# Side-chain replacements in a nanobody against a MarR family regulator

A phenylalanine on a loop of the target, a MarR family transcriptional regulator from Bacteroidota, lies at the centre of this binding site. Around it gather side chains from a 117-residue nanobody, drawn from both its framework and its complementarity-determining regions (CDRs). All structures and binding outcomes described here are computed predictions, not measurements.

Target sequence: MSEEEFDVMDELYFVQSFDYLKETLELGTKEILTALDSLYKQGLIKCLTAPDEECFYTVNVLEEGEKLFFLATKKGLMAHNTI

Starting nanobody: EVQLVESGGGLVQPGRSLTLSCAASGFSIIGATMGWYRQAPGKQRELVAAIDEELIHYADSVKGRFTISRDNAKNSIYLQMNSLRPEDTALYYCAAHDESEGITQYWGQGTQVTVSS

Predicted starting complex, target first:
Amino acid sequence: MSEEEFDVMDELYFVQSFDYLKETLELGTKEILTALDSLYKQGLIKCLTAPDEECFYTVNVLEEGEKLFFLATKKGLMAHNTI
Amino acid sequence: EVQLVESGGGLVQPGRSLTLSCAASGFSIIGATMGWYRQAPGKQRELVAAIDEELIHYADSVKGRFTISRDNAKNSIYLQMNSLRPEDTALYYCAAHDESEGITQYWGQGTQVTVSS
């Protein structure tokens, strides 16, 4: 897990918007989207279209991520805390 | 009906301690991710601490001073806040989610903590 991915996971114990991540992390949009895309492909986060509405289709995080919400999976939290 | 009810806030002097409680009803905390957020006026809400069955996490600003804990029998979590500072002044919210009930997040109404001389 990269430093950027680690920092993103710190914020995803609860559902958070992309805008929240942008305002909270000292990272650019590209860095955040790249980290989110990597985490999503590894099954470490979920994507949501609204705070209570999970995406049930495969999402292209690099293209759609700025409009989405995110939450760490249990697998993601375990990986975050054991490395 | 799910409810999270915070208590234990108040006005305290710097260097003192407080214990916040969050009583949950309508679901079991055992399978849930529970946590504390805080929001000071004019600032973003920030994660203070989180707990589930396997993990405990603290924000860097509170490590060593704050302790999150859970009591499954009382269906409650707690935040022990030691060595309080003026910058800890905020509205403290209990938060929860449980994937077994879908991705539904619950928030309490908050309890005010004010650290001032």

Each mutant is compared with the parent, meaning the best design up to that point.

1. Q: Binder Leu55, in CDR2, rests against the target's helical residues Leu77, Met78 and Asn81. What is the net effect of L55I on binding? A: No net effect is predicted, and the parent stays. Ile55 keeps Leu77 and Met78 but gives up Asn81, suggesting that either isomer covers this hydrophobic patch adequately.

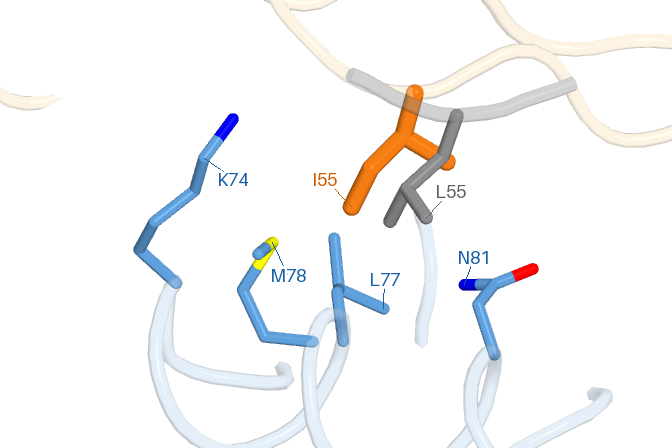
L55I, with the old side chain in gray, the new one in orange, and target Lys74, Leu77, Met78 and Asn81 in blue. These views use one predicted model apiece and draw its polar contacts as dashes; the text follows the consensus of the predictions, so the two can differ.

2. Q: Binder Ala96, in CDR3, only grazes the target's central phenylalanine, Phe14. Should A96G go into affinity maturation? A: It is optional; predicted binding seems unaffected, and the parent keeps alanine. Gly96 is just as peripheral. Contacts appear elsewhere, including a hydrogen bond from the binder's Gly31 backbone to target Lys74, but bring no evident advantage.

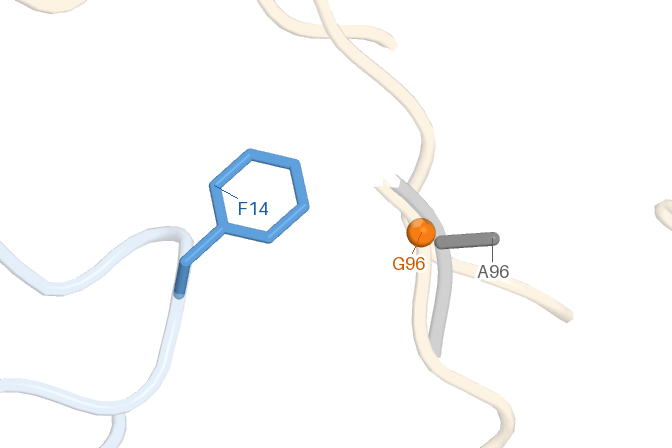
A96G beside target Phe14.

3. Q: Binder Gln105, in CDR3, lies against target Phe14 and Val15 and hydrogen-bonds to the Val15 backbone. Will Q105L let the binder engage the target more strongly? A: No, less strongly, according to the prediction. The mutant cannot be placed reliably on the target, so its contacts are unknown. Leucine's side chain cannot form the hydrogen bond, which is a plausible cause.

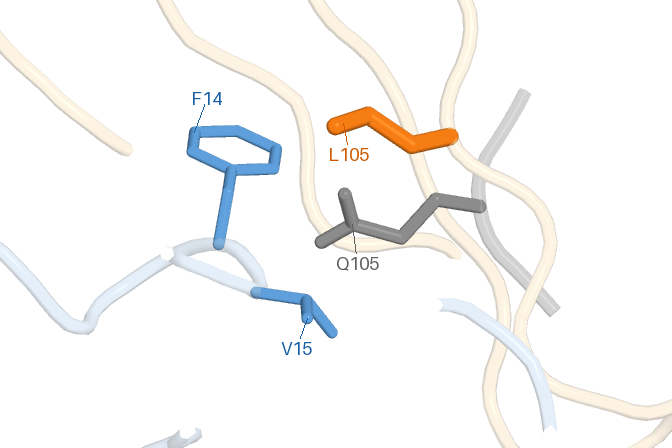
Q105L with target Phe14 and Val15.

4. Q: Binder Asp52, in CDR2, forms a salt bridge with target Lys74. What is the verdict on D52L? A: Beneficial in the prediction, and this mutant becomes the parent. Leu52 nestles against target Lys74 and Leu77, while binder Glu53 takes over the salt bridge. Other contacts shift, and the links from binder Gln44 to target Thr24 and from binder Glu99 to target Lys46 are among those lost. The gain may come from adding nonpolar contact while Lys74 still has a charged partner.

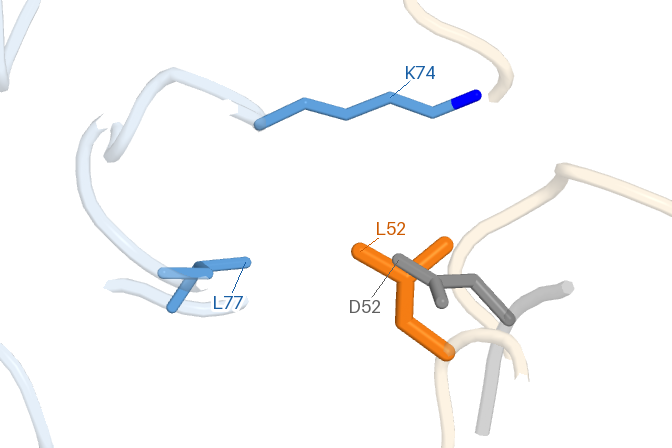
D52L with target Lys74 and Leu77.

5. Q: Binder His97, in CDR3, touches target Phe14 and Leu71 and hydrogen-bonds to the backbone of target Tyr13. Does H97L improve binding? A: Yes, by a large predicted margin, and the replacement joins D52L in the parent. Leu97 loses the hydrogen bond but keeps both hydrophobic neighbours, and binder Gln44 and Glu99 regain their links to target Thr24 and Lys46. Leucine probably fits the oily surface of Phe14 and Leu71 better than a polar ring that must shed water to sit there.

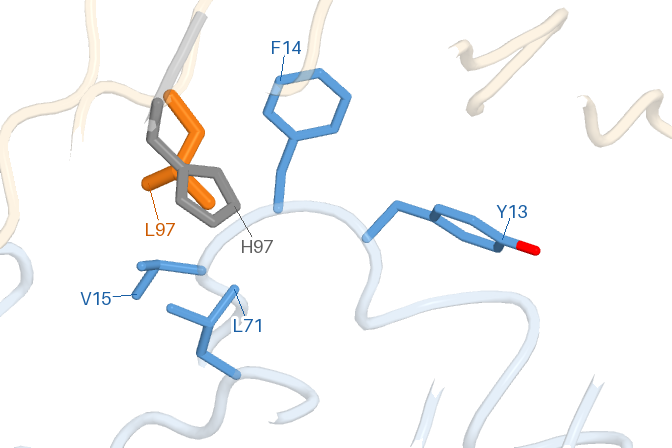
H97L among target Tyr13, Phe14, Val15 and Leu71.

6. Q: Binder Gln105 still contacts target Phe14 and Val15, with its hydrogen bond to the Val15 backbone intact. What is the net effect of Q105I? A: A large net loss in predicted binding. Ile105 touches only Val15 and makes no hydrogen bond, and binder Gln44 loses target Tyr20 and Thr24. Taken with Q105L, this suggests that hydrophobic bulk cannot stand in for the glutamine amide.

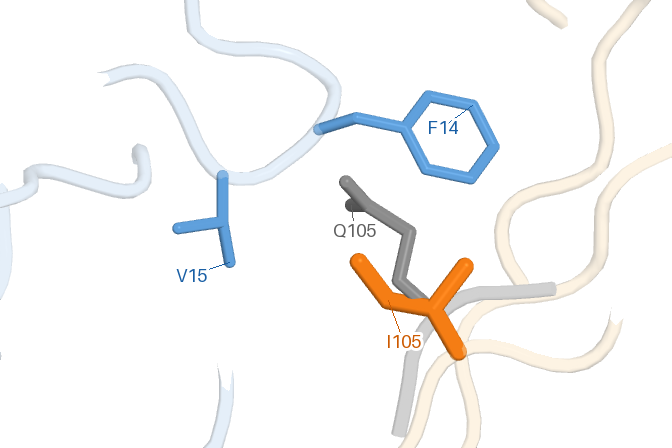
Q105I with target Phe14 and Val15.

7. Q: Binder Leu97 sits against target Phe14 and Leu71. Should L97Q go into affinity maturation? A: No; it seems to undermine modelled binding. Gln97 keeps those neighbours and hydrogen-bonds to the backbone of target Tyr13 and Val15, but nearby contacts lapse, including the salt bridge from binder Glu99 to target Lys46. The new bonds may not repay the cost of burying a polar group.

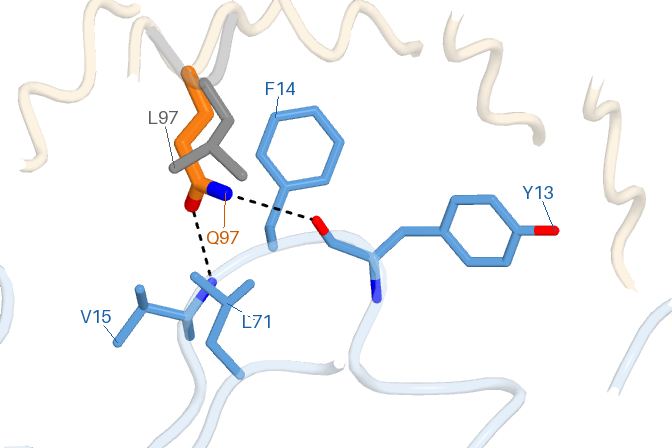
L97Q among target Tyr13, Phe14, Val15 and Leu71.

8. Q: Binder Ile56, in CDR2, makes only glancing contact with target Asn81. Will I56T let the binder engage more strongly? A: No, it is expected to bind about as strongly, so the parent is unchanged. Thr56 likewise just brushes Asn81, and binder Gln44 slips off target Tyr20. Position 56 probably contributes too little surface for its polarity to matter much.

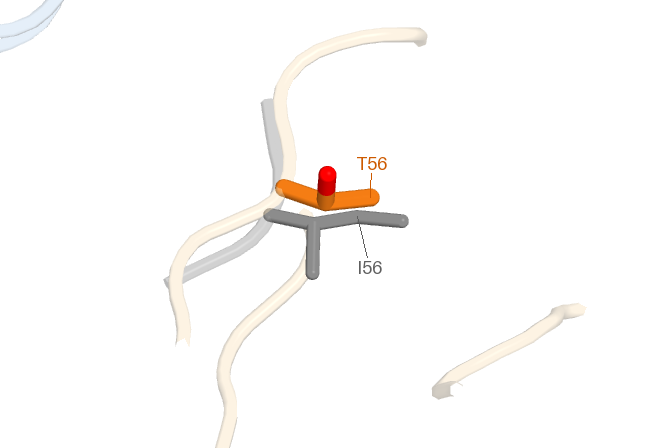
I56T, with no target residue near enough to be drawn.

9. Q: L97I puts an isomer in place of binder Leu97, which contacts target Phe14 and Leu71. What is the verdict? A: Detrimental to predicted binding. Ile97 touches the same residues, so the contacts alone do not explain the loss. Isoleucine branches closer to the backbone, and the position may depend on leucine's shape as well as its hydrophobicity.

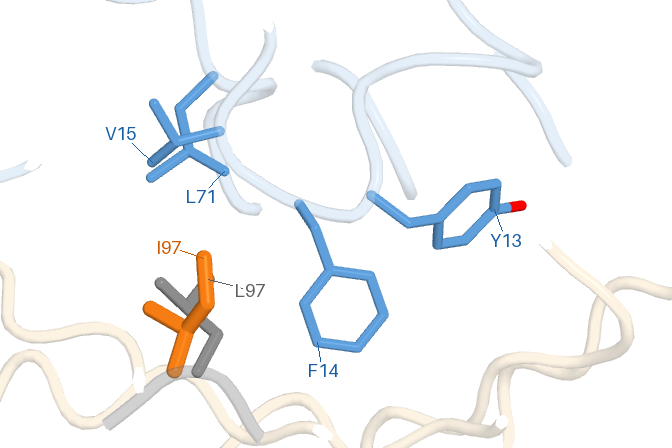
L97I among target Tyr13, Phe14, Val15 and Leu71.

10. Q: Binder Ala96 scarcely reaches target Phe14. Does the longer side chain of A96M improve binding? A: No, it makes computed binding worse. Met96 has no more contact with Phe14, and the interface offers no clear explanation. Since glycine is tolerated here, the extra bulk may be awkward within the nanobody itself.

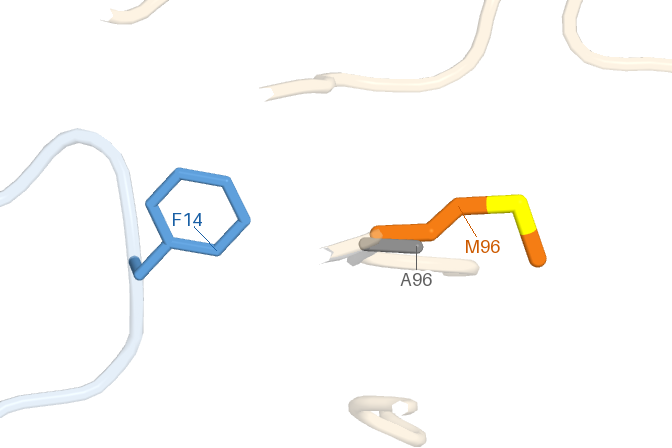
A96M beside target Phe14.

11. Q: Binder Ile103, in CDR3, lies across the target's strand residues Leu48 and Leu71. What is the net effect of I103M? A: A large net loss in binding is predicted. Met103 holds on to Leu71 but loses Leu48. A flexible, unbranched chain probably covers this pair of leucines less well than compact isoleucine does.

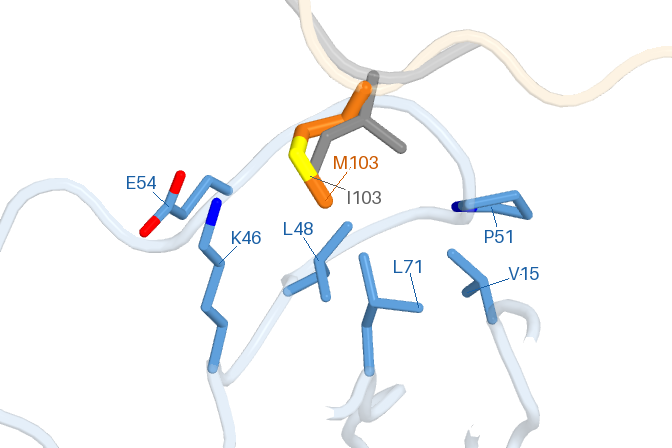
I103M with nearby target residues, including Lys46, Leu48 and Leu71.

12. Q: I103F offers an aromatic ring where binder Ile103 meets target Leu48 and Leu71. Should it go into affinity maturation? A: No; it seems to undermine predicted binding severely. Phe103 keeps both leucines and also reaches the target's Lys46, Asp52 and Glu54. Wider contact need not mean a better fit, and the ring may crowd these charged groups or screen them from water.

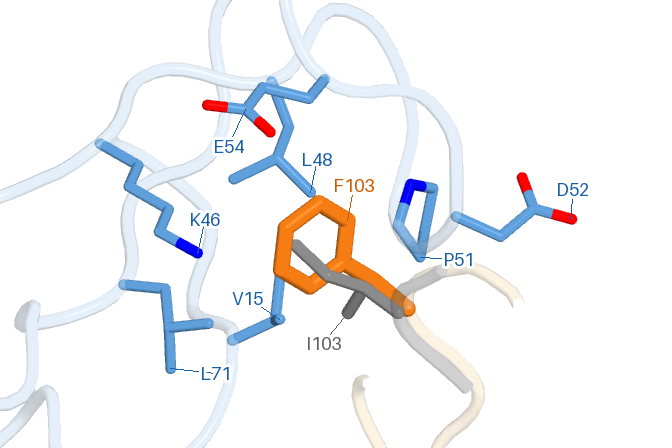
I103F with target residues including Lys46, Leu48, Asp52, Glu54 and Leu71.

13. Q: Binder Gly35, in CDR1, lies just within reach of target Phe14. Will G35L let the binder engage more strongly? A: No, far less strongly in the model. Leu35 contacts target Tyr13 and Phe14, but Phe14 parts from binder Thr33 and Leu47 and meets binder Trp107 instead. The added side chain apparently occupies space that the target's ring needs.

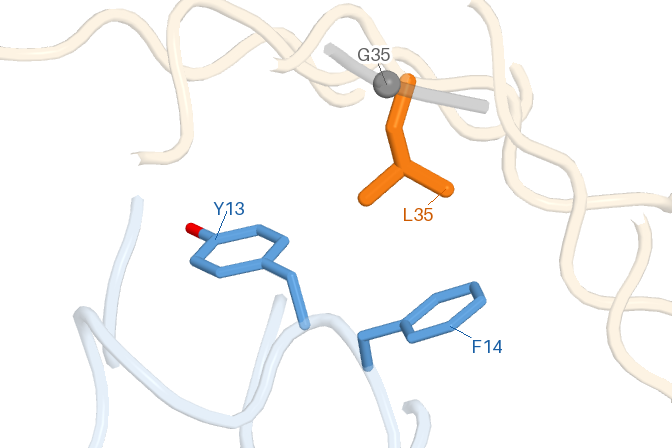
G35L with target Tyr13 and Phe14.

14. Q: Binder Ala95, in CDR3, sits directly against target Phe14. What is the verdict on A95Y? A: Strongly detrimental to computed binding. Tyr95 still touches Phe14, but binder Gln105 no longer does. The large ring probably disturbs a recess that alanine's methyl group lines comfortably.

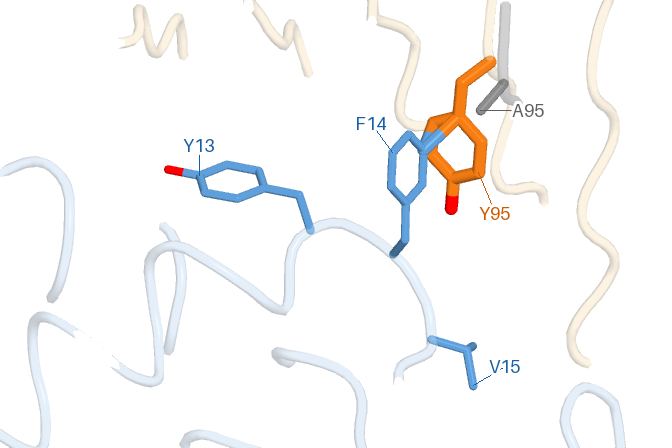
A95Y with target Tyr13, Phe14 and Val15.

15. Q: I103R places a positive charge where binder Ile103 covers target Leu48 and Leu71. Does it improve binding? A: No, it makes predicted binding much worse. Arg103 keeps Leu71 and forms a salt bridge with target Glu54, but loses Leu48 and comes close to the positive target Lys46. Repulsion and poorer hydrophobic fit likely outweigh the new ion pair.

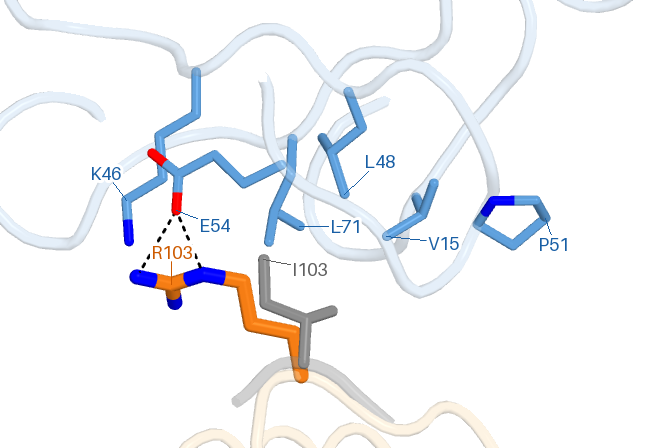
I103R with target residues including Lys46, Leu48, Glu54 and Leu71.

16. Q: G35N adds a polar side chain at binder Gly35, which only skims target Phe14. What is the net effect? A: A large net loss in modelled binding. Asn35 hardly meets target Tyr13 or Phe14, yet Phe14 again trades binder Thr33 and Leu47 for Trp107. Polar and nonpolar replacements produce the same shift, which points to size as the problem.

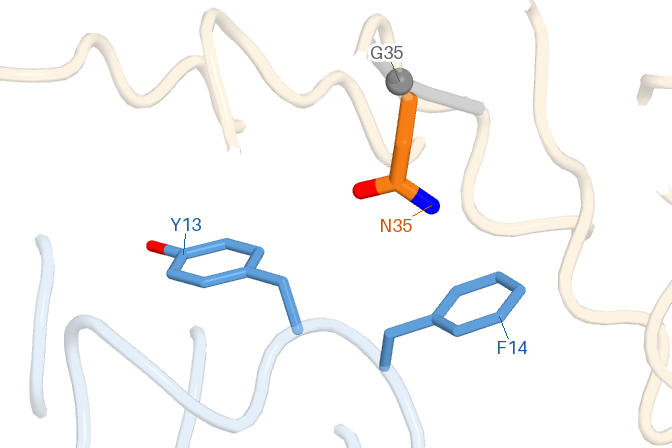
G35N with target Tyr13 and Phe14.

17. Q: L97R lengthens and charges the side chain where binder Leu97 meets target Phe14 and Leu71. Should it go into affinity maturation? A: No; it is predicted to weaken binding. Arg97 retains both neighbours and hydrogen-bonds to the backbone of target Tyr13 and Ala72. As with glutamine, such bonds seem insufficient to offset placing a polar group on this hydrophobic surface.

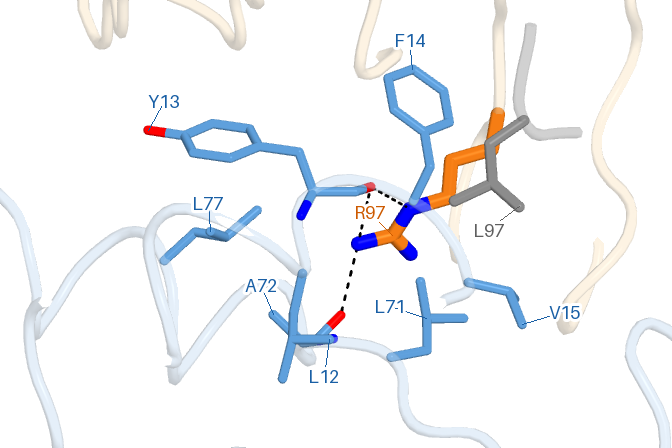
L97R with target residues including Tyr13, Phe14, Leu71 and Ala72.

18. Q: Binder Thr104, in CDR3, has no lasting contact with the target. Will T104K let the binder engage more strongly? A: Yes, more strongly in the prediction, and this mutant becomes the parent. Lys104 finds no stable partner either, although neighbouring Ile103 now touches target Glu54. The contacts leave the gain largely unexplained; a small loop adjustment or longer-range attraction to the acidic target is possible.

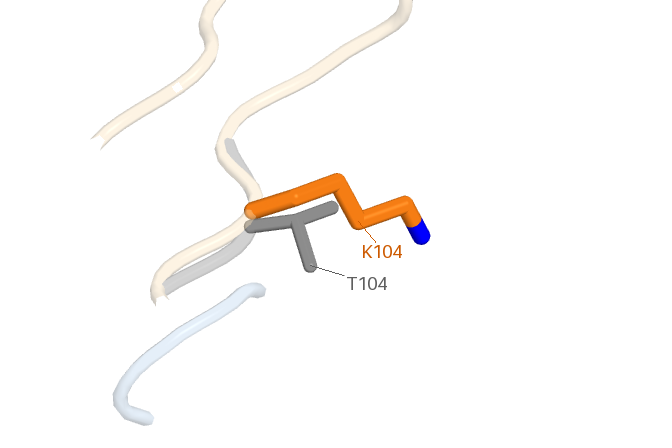
T104K, with no target residue near enough to be drawn.

The best design of the series is D52L+H97L+T104K. It is predicted to bind far better than the starting nanobody, and its interface is modelled with confidence.

Final nanobody: EVQLVESGGGLVQPGRSLTLSCAASGFSIIGATMGWYRQAPGKQRELVAAILEELIHYADSVKGRFTISRDNAKNSIYLQMNSLRPEDTALYYCAALDESEGIKQYWGQGTQVTVSS

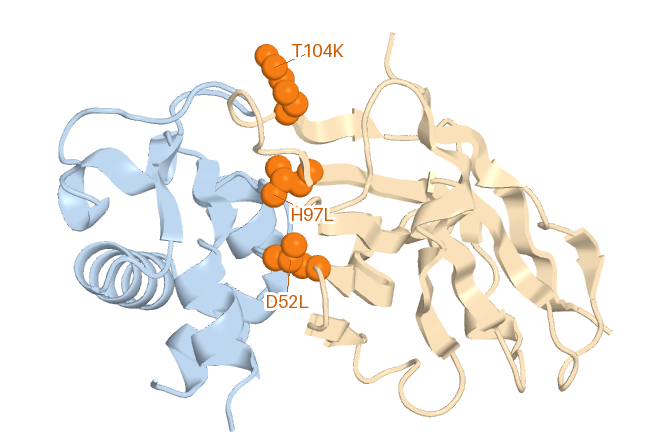
The whole final complex, with the target in pale blue, the binder in pale orange and the side chains that differ from the start as orange spheres.

The predictions favor a binder that surrounds target Phe14 while leaving it room. Binder Thr33, Tyr37, Leu47, Ala95, Leu97 and Gln105 line that recess, and Gly35 appears to keep it open. Leucine is preferred at 97 over its isomer and over the polar residues tried, whereas 105 favors glutamine, which can hydrogen-bond to the target's Val15 backbone. Isoleucine at 103 best suits target Leu48 and Leu71.

Toward the edges, the predictions favor leucine at binder position 52, leucine or isoleucine at 55 against target Leu77, and lysine at 104. Binder Glu53 and Glu99 pair with target Lys74 and Lys46. The replacements to avoid are added bulk at binder positions 35, 95 and 96, aliphatic residues at 105, and longer or aromatic side chains at 103, even where they bring new contacts.